User: The target is a BrnT family toxin from the Rhizobium/Agrobacterium group: MKITFDETKRAKTLRERQLDMAHLTIDFFEHATVFEARDDRFMAIGEFDGLAVTVIFKFLGTEAISVISFRRASRKERTWI

The starting antibody Fv is: VH: EVQLVESGGGLVQPGGSLRLSCAASGLIFSEYSMRWVRQAPGKGLEWVSLISSGGSALYADSVKGRFIISRHNSKNILYLQMNSLRAEDTAVYFCARFDFETMKFVWGQGTAVTVSA VL: DIQLTQSPSFLSASVGDRVTITCRASQGIPLVLAWYQQKPGRAPKLLIYAASTLQSGVPSRFSGSGSGTVFTLTISSLQPEDFATYYCQQYSRIRITFGQGTKLEIK

This is the structural model for those sequences.
């Protein structure tokens, strides 16, 4: 599985949230709780560097994903870690 | 009330093909990922495939390359095209949907597929 | 994939007995586990979701508990209508998986 993202969004997320999409690994997704969401999106909820985080992604075919959003998990989302 | 109704099961020869349908009602079908799960006689449940709301598909290794999941969003129908069928594909096939509001699955009643010479 | 192993695979018990079925995951999972009851020729019926939440319309004699790698389904006083096969299911990953089942028969 390949992890992809938009470089402009990566830079903005890193600047504004101190979370770098490029540091997401397959291991994160293998241990995260994953739910389906609206609009062809999925949520991966887990721990990253000691922080509770939520990653919004979509599938690109059968072998890749595109990271859409990387943020701190909400209070409700933290109940699923 | 969400309802899922499978159809299209039957008796088929090894190497043959069959298309299953799942008619969905009581939901905004186009917003949800959909799954097929099967149960061989006397055995447990096995996930077969998922299709995202945008049409991306995932498959169990045992069916990859032989089965094709698809959907027709305006008709609220999920499909499973099963090709190159084998005896081990004999099962009751269920469609299922995860409800992200209630955090649980909704299941259909199943349709039986028998692959036998 | 997360493997789920149920124990016992087969159980014989009498009406009124307390019955416990165990589901062990190959790795720790969050409280994102369901229990189903299935009778021959029928679709699985949801009993418990989120490890311990009783589905609407399910008798209160059914309960679920557990965390990490070990989860249990308990029937506090077995009734004649409870003989069936029981399955656990994890849905914490995109690839959902099920236990192999526990067939419960009444003596």
């Amino acid at each position: 599985m390949k992890i992809t993202f938009d470089e402009t969004k990566r830079a903005k997320t890193l600047r504004e949230r101190q979370l770098d999409m490029a540091h997401l690994t397959i291991d994160f997704f293998e241990h995260a709780t994953v739910f389906e969401a609206r609009d062809d999106r999925f949520m991966a909820i887990g721990e990253f560097d000691g922080l509770a985080v939520t990653v919004i992604f979509k599938f690109l075919g059968t072998e890749a994903i595109s990271v859409i959003s990387f943020r701190r998990a909400s209070r409700k989302e933290r109940t699923w870690i | 009330e969400v309802q899922l109704v499978e159809s299209g099961g039957g008796l088929v020869q090894p190497g043959g093909s069959l298309r299953l349908s799942c008619a969905a009602s009581g939901l905004i079908f186009s917003e949800y990922s959909m799954r097929w799960v099967r149960q061989a006689p006397g055995k447990g449940l096995e996930w077969v495939s998922l299709i995202s709301s945008g049409g991306s598909a995932l498959y169990a290794d045992s069916v990859k390359g032989r089965f094709i999941i698809s959907r027709h969003n305006s008709k609220n129908i999920l499909y499973l095209q099963m090709n190159s069928l084998r005896a081990e594909d004999t099962a009751v096939y269920f469609c299922a949907r995860f409800d992200f509001e209630t955090m649980k699955f909704v299941w259909g009643q199943g349709t039986a597929v028998t692959v036998s010479a | 994939d997360i493997q789920l192993t149920q124990s016992p695979s087969f159980l014989s018990a009498s009406v009124g007995d307390r019955v416990t079925i165990t589901c062990r995951a190959s790795q720790g999972i969050p409280l994102v586990l369901a229990w189903y009851q299935q009778k021959p020729g029928r679709a699985p019926k949801l009993l418990i979701y989120a490890a311990s939440t009783l589905q609407s319309g399910v008798p209160s004699r059914f309960s679920g508990s557990g965390s990490g790698t070990v989860f249990t389904l308990t029937i506090s006083s077995l009734q004649p209508e409870d003989f069936a096969t029981y399955y656990c299911q994890q849905y914490s990953r995109i690839r959902i998986t099920f236990g192999q089942g526990t067939k419960l028969e009444i003596k």

Where do they meet?

Reply: The site centers on the target strand from T33 to R38, with D40, F42, F59 and W80 nearby. I mark the antibody's heavy and light chains H: and L:, number each sequentially, and leave target residues unprefixed. H:R35 forms a salt bridge with E36, as H:E31 and H:E101 do with R38. CDR-H2 hydrogen bonds to D40, CDR-H3 and CDR-L1 cover F35 and W80, and CDR-L3 runs alongside V34.

All structures and outcomes here are computed, and none is confirmed by experiment. Each variant is built on, and compared with, the best design so far.

User: What does L:S92→V/L:R93→K do?

Reply: The pair is predicted to improve binding, and both changes carry forward. In CDR-L3, valine keeps the backbone hydrogen bond to V34 and adds packing against T33. Lysine gives up arginine's contact with H31 but still bonds to the backbone of E30 and A32. The added packing may help, though neither change is tested alone.

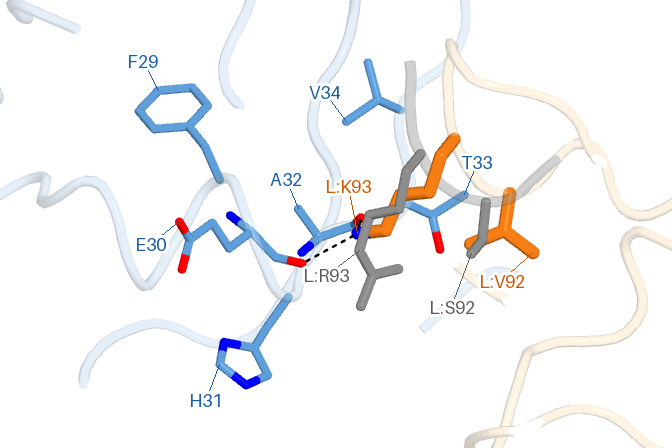
L:S92→V/L:R93→K beside target residues F29 to V34, with old side chains gray, new ones orange and the target's residues blue. Only one of the repeated predictions is pictured each time, with dashes for its possible hydrogen bonds; the text follows the consensus of the predictions, so the two can differ.

User: And L:Y91→R/L:I94→Y?

Reply: This variant is predicted to impair binding severely. L:Y91 only grazes V34 and F35, while L:I94 sits against V34, F42 and F59. The variant has no reliable placement on the target, so its contacts are unknown. Added charge or bulk beside this hydrophobic patch could be responsible.

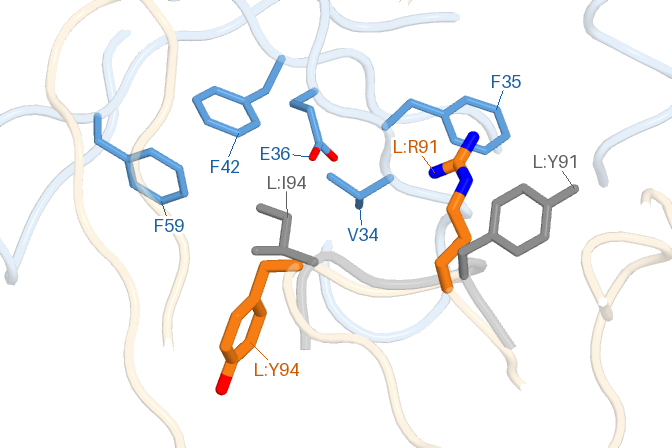
L:Y91→R/L:I94→Y laid onto the earlier design's pose, near V34, F35, E36, F42 and F59.

User: How does H:S52→N fare?

Reply: On its own, it is predicted to impair binding sharply. This CDR-H2 serine hydrogen bonds to D40 and lies against F42, and with asparagine the complex is no longer modelled with confidence. Asparagine can also donate hydrogen bonds, so I infer that serine's small size and geometry matter.

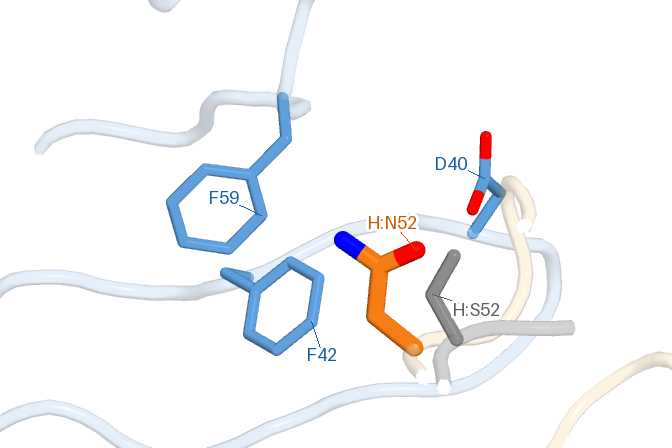
H:S52→N laid onto the earlier design's pose, near D40, F42 and F59.

User: What about L:I94→L?

Reply: Leucine is predicted to improve binding, and it joins the best design so far. It retains the contacts with V34, F42 and F59 and also reaches F35, while L:P30 picks up I81. The two residues are isomers, so moving the branch further from the backbone probably suits the patch's shape.

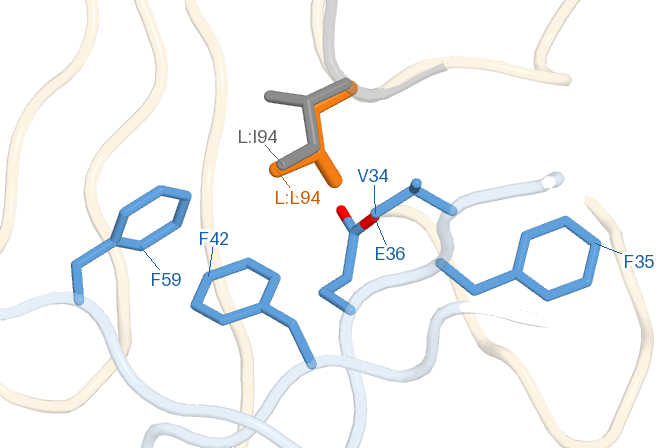
L:I94→L among V34, F35, E36, F42 and F59.

User: What happens with H:S52→Y/L:V92→H?

Reply: Together they are predicted to impair binding greatly. Tyrosine still touches F42 but loses serine's hydrogen bond to D40, although H:S53 gains bonding to that aspartate. Histidine keeps valine's contacts and adds a hydrogen bond to T33. Given the asparagine result, enlarging H:S52 is the likelier cause.

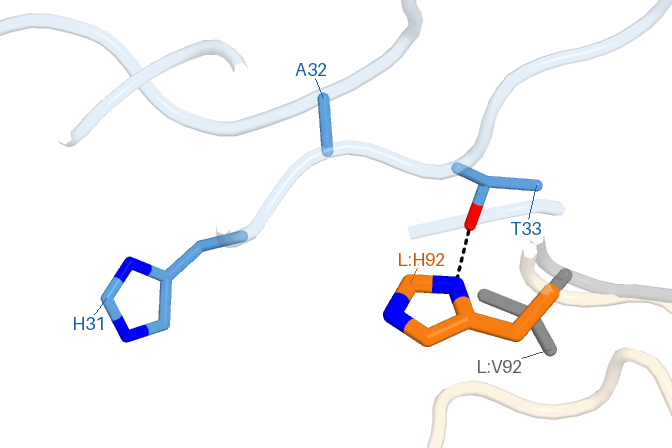
L:V92→H beside H31, A32 and T33.

User: And H:G54→A/H:S56→R, both in CDR-H2?

Reply: These are predicted to impair binding by a wide margin. Alanine rests against D40, but the backbone hydrogen bond that glycine makes there disappears. Arginine keeps the packing on F59 and bonds to its backbone, while H:F100 shifts away from F35 and M43. The loop may need glycine's conformational freedom, though arginine could share the blame.

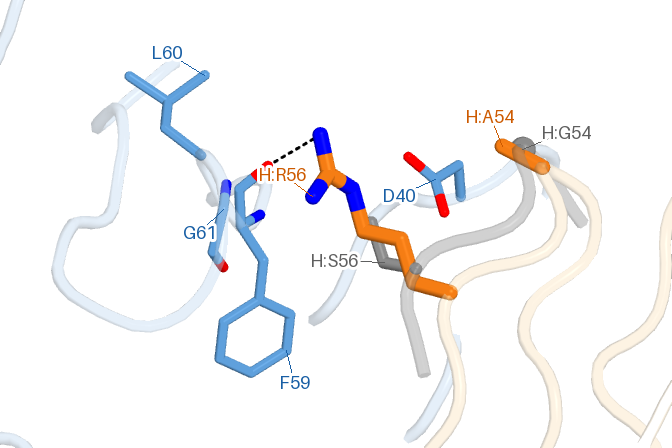
H:G54→A/H:S56→R near D40, F59, L60 and G61.

User: What comes of H:S56→I/H:F100→L?

Reply: The combination is predicted to improve binding, so both changes stay. Isoleucine extends serine's contact with F59 to G61. In CDR-H3, leucine covers F35, M43 and W80 as phenylalanine does, and adds A37. Aliphatic side chains seem to fit both largely nonpolar surfaces, but their contributions cannot be separated.

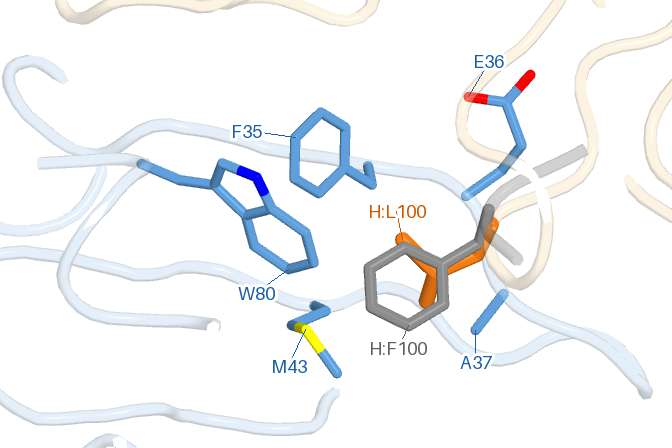
H:F100→L among F35, E36, A37, M43 and W80.

User: How about H:Y32→E/H:F98→K?

Reply: This is predicted to impair binding heavily. In the best design so far, H:Y32 of CDR-H1 lies against R38, and H:F98 of CDR-H3 covers F35 and E36. The new charges look complementary to R38 and E36, yet no dependable complex emerges. Losing the aromatic packing may cost more than charge pairing can repay.

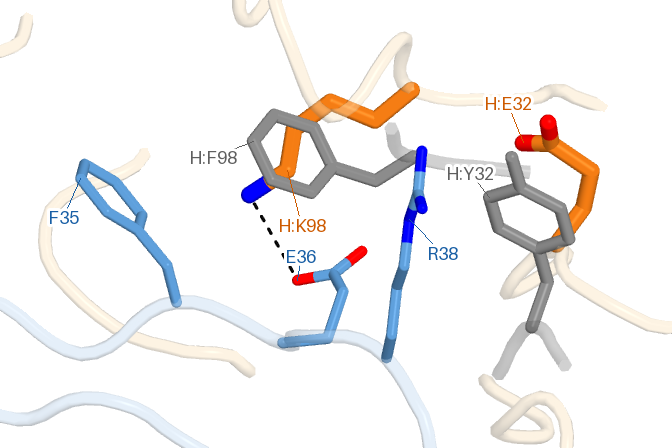
H:Y32→E/H:F98→K near F35, E36 and R38.

User: What is the effect of H:S33→A/H:L58→F?

Reply: The variant is predicted to improve binding and becomes the best design so far. Alanine in CDR-H1 touches E36 just as serine does. H:L58 by now has no consistent target contact, whereas phenylalanine reaches F59 and T62, and H:S53 gains a hydrogen bond to D40. The larger ring plausibly closes a gap, although alanine may also contribute.

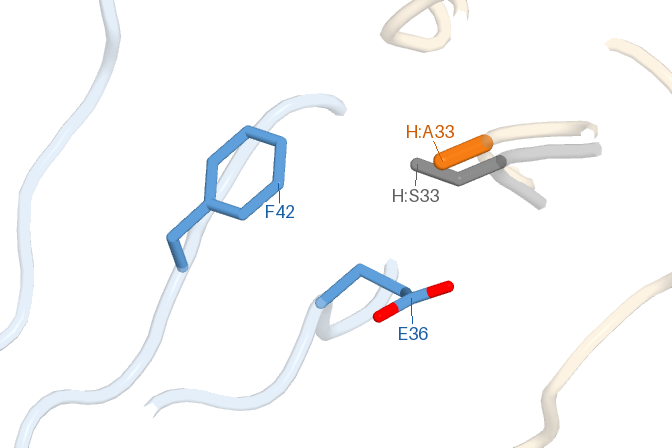
H:S33→A near E36 and F42.

User: And H:R35→H/H:L100→Y?

Reply: They are predicted to impair binding substantially. Histidine, shorter and usually neutral, reduces the CDR-H1 salt bridge with E36 to a hydrogen bond. Tyrosine keeps M43 but loses leucine's contacts with F35, A37 and W80. Either loss could explain the result, and new contacts from L:Y91 to E36 do not make up for it.

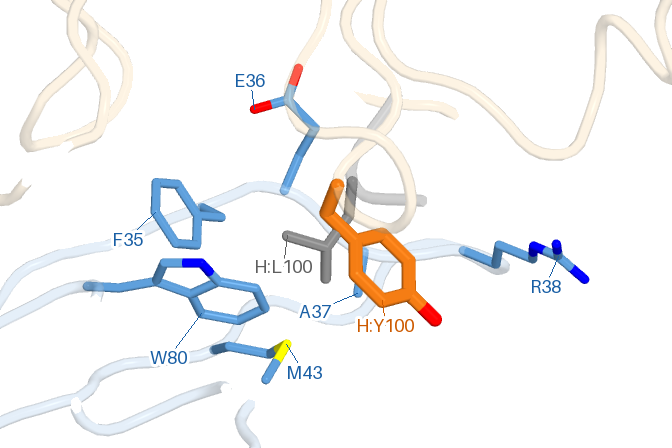
H:L100→Y near F35, E36, A37, R38, M43 and W80.

User: What does L:V32→A do?

Reply: It is predicted to leave binding about the same, so valine stays. Alanine at this CDR-L1 position still touches F35 and W80, though H:L100 loses W80 and L:L94 loses F35. A smaller nonpolar side chain appears sufficient here.

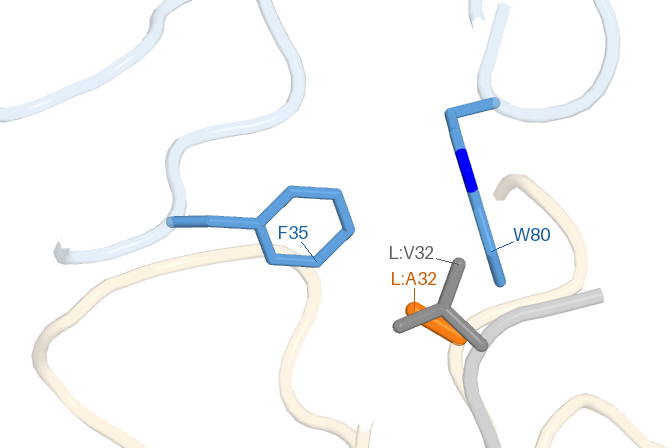
L:V32→A beside F35 and W80.

User: What about H:F58→V/L:Y91→R?

Reply: This pairing is predicted to impair binding markedly. Valine loses the ring's hold on F59 and T62. Arginine makes a salt bridge with E36, packs against F35 and bonds to the V34 backbone, but several heavy chain contacts disappear, including H:S53's bond to D40. Both variants containing L:Y91→R fare poorly, so it is suspect, though never isolated.

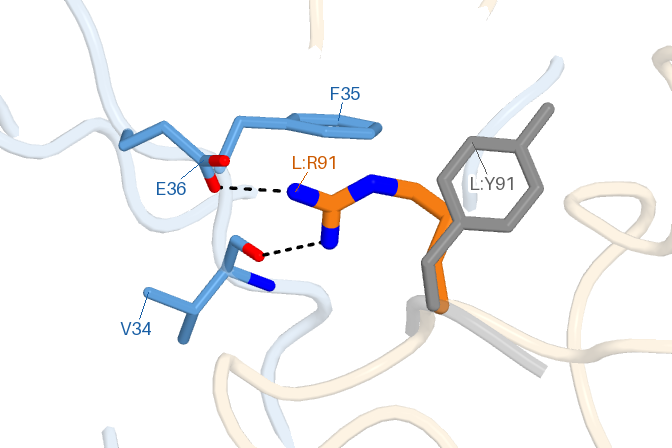
L:Y91→R beside V34, F35 and E36.

User: How does H:L100→I/L:K93→F turn out?

Reply: These changes are predicted to impair binding strongly. Isoleucine holds F35 and A37 but no longer reaches M43 or W80. Phenylalanine touches V34, but its ring cannot replace lysine's hydrogen bonds to the E30 and A32 backbone. Both the altered branching and the missing donor may matter.

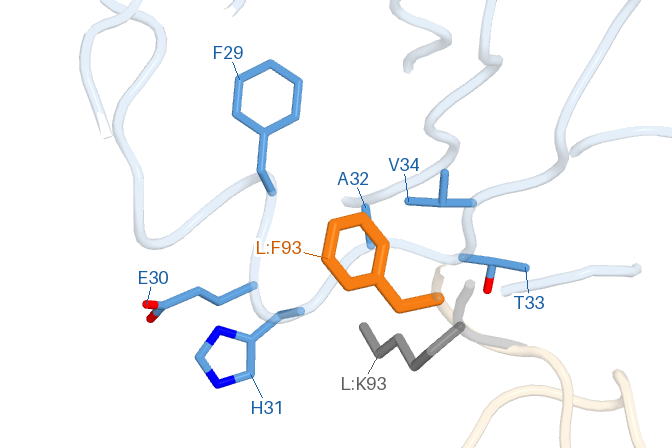
L:K93→F beside target residues F29 to V34.

User: And H:F98→H/L:K93→Y?

Reply: The variant is predicted to impair binding drastically. It replaces the ring covering F35 and E36 with a more polar one and removes the amine that bonds to E30 and A32. Its position on the target is too uncertain to read contacts from. Earlier replacements of these residues also accompany large predicted losses, but always alongside another change.

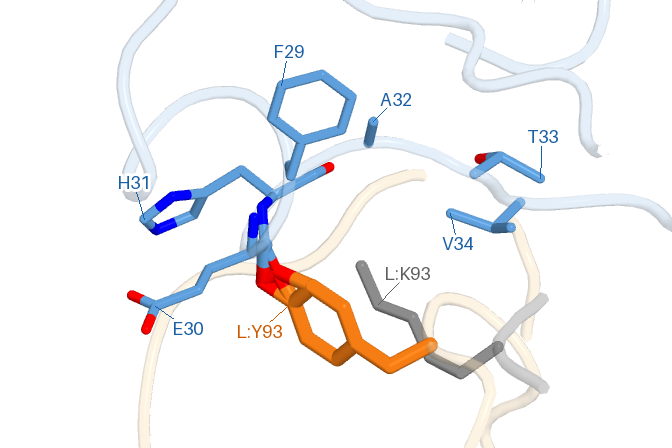
L:K93→Y near target residues F29 to V34.

User: What happens with H:E101→Q/L:V92→M?

Reply: The pair is predicted to make little difference to binding and is not kept. Glutamine gives up the CDR-H3 salt bridge with R38 and only brushes K76. Methionine preserves the T33 packing and the backbone bond to V34. The bridge may be dispensable because H:E31 also pairs with R38, unless methionine is masking its loss.

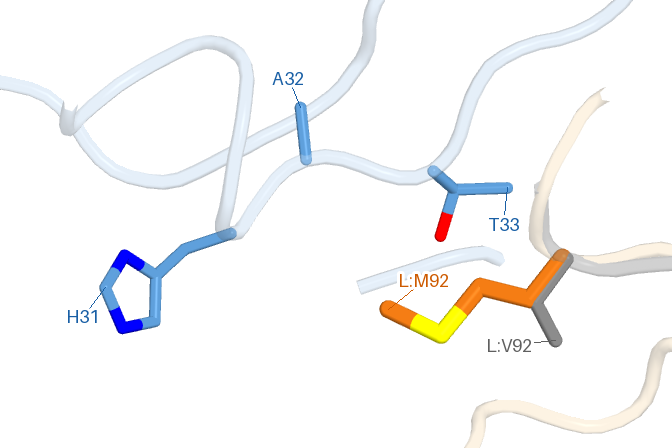
L:V92→M beside H31, A32 and T33.

User: What about L:L94→G?

Reply: Glycine is predicted to impair binding severely. It removes the side chain that spans V34, F35, F42 and F59, and no trustworthy arrangement of the complex remains. This single change suggests that the leucine is a hydrophobic anchor, though glycine may also loosen CDR-L3.

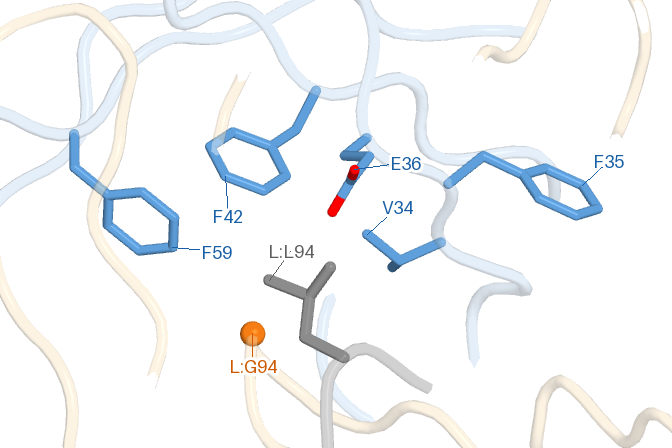
L:L94→G near V34, F35, E36, F42 and F59.

User: And H:Y32→W?

Reply: Tryptophan is predicted to leave binding essentially unchanged, so tyrosine remains. Both rings lie against R38, but only tyrosine hydrogen bonds to it. That bond seems optional when an aromatic face still supports the arginine.

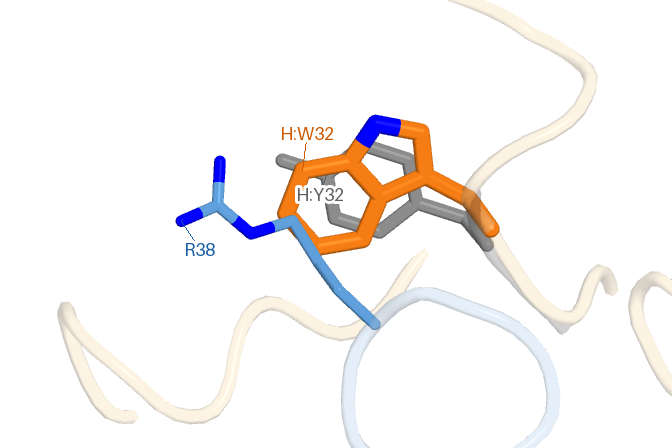
H:Y32→W beside R38.

User: Which design is best overall?

Reply: It carries H:S33→A/H:S56→I/H:L58→F/H:F100→L/L:S92→V/L:R93→K/L:I94→L. It is predicted to improve binding greatly over the start, and its interface is modelled with confidence.

Its sequence is: VH: EVQLVESGGGLVQPGGSLRLSCAASGLIFSEYAMRWVRQAPGKGLEWVSLISSGGIAFYADSVKGRFIISRHNSKNILYLQMNSLRAEDTAVYFCARFDLETMKFVWGQGTAVTVSA VL: DIQLTQSPSFLSASVGDRVTITCRASQGIPLVLAWYQQKPGRAPKLLIYAASTLQSGVPSRFSGSGSGTVFTLTISSLQPEDFATYYCQQYVKLRITFGQGTKLEIK

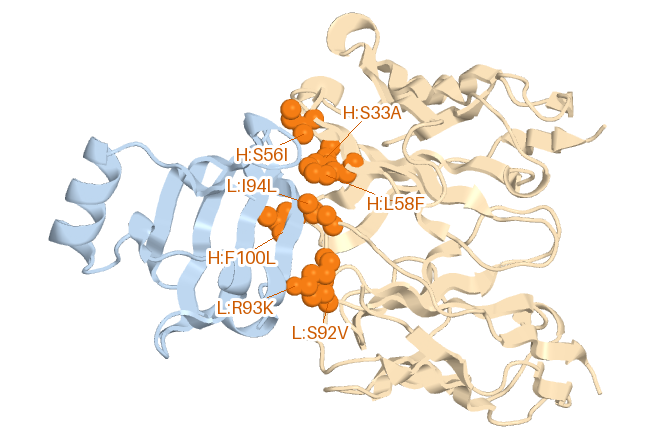
The whole final complex, with the target pale blue, the binder pale orange and side chains that differ from the start as orange spheres.

User: What does this target want from a binder?

Reply: The predictions favor closely fitted hydrophobic side chains around a preserved set of polar contacts. Single changes give the clearest evidence: leucine at L:94 against V34, F35, F42 and F59, and a small serine at H:52 bonding to D40.

Paired changes suggest leucine at H:100 over F35, A37, M43 and W80, phenylalanine at H:98 over F35 and E36, and H:I56 and H:F58 against F59. They also favor keeping H:R35 for E36, H:G54 for D40, and a basic hydrogen bond donor at L:93 for the E30 and A32 backbone.

There is more latitude elsewhere. H:32 accepts tyrosine or tryptophan, L:32 valine or alanine, and L:92 apparently valine or methionine, while the charge of H:E101 may be optional.

The predictions argue against enlarging H:52 or removing the side chain at L:94 and, less certainly, against aromatics at L:93, arginine at L:91 and polar replacements at H:98. An extra hydrogen bond or salt bridge is no guarantee of better predicted binding when established contacts are lost with it.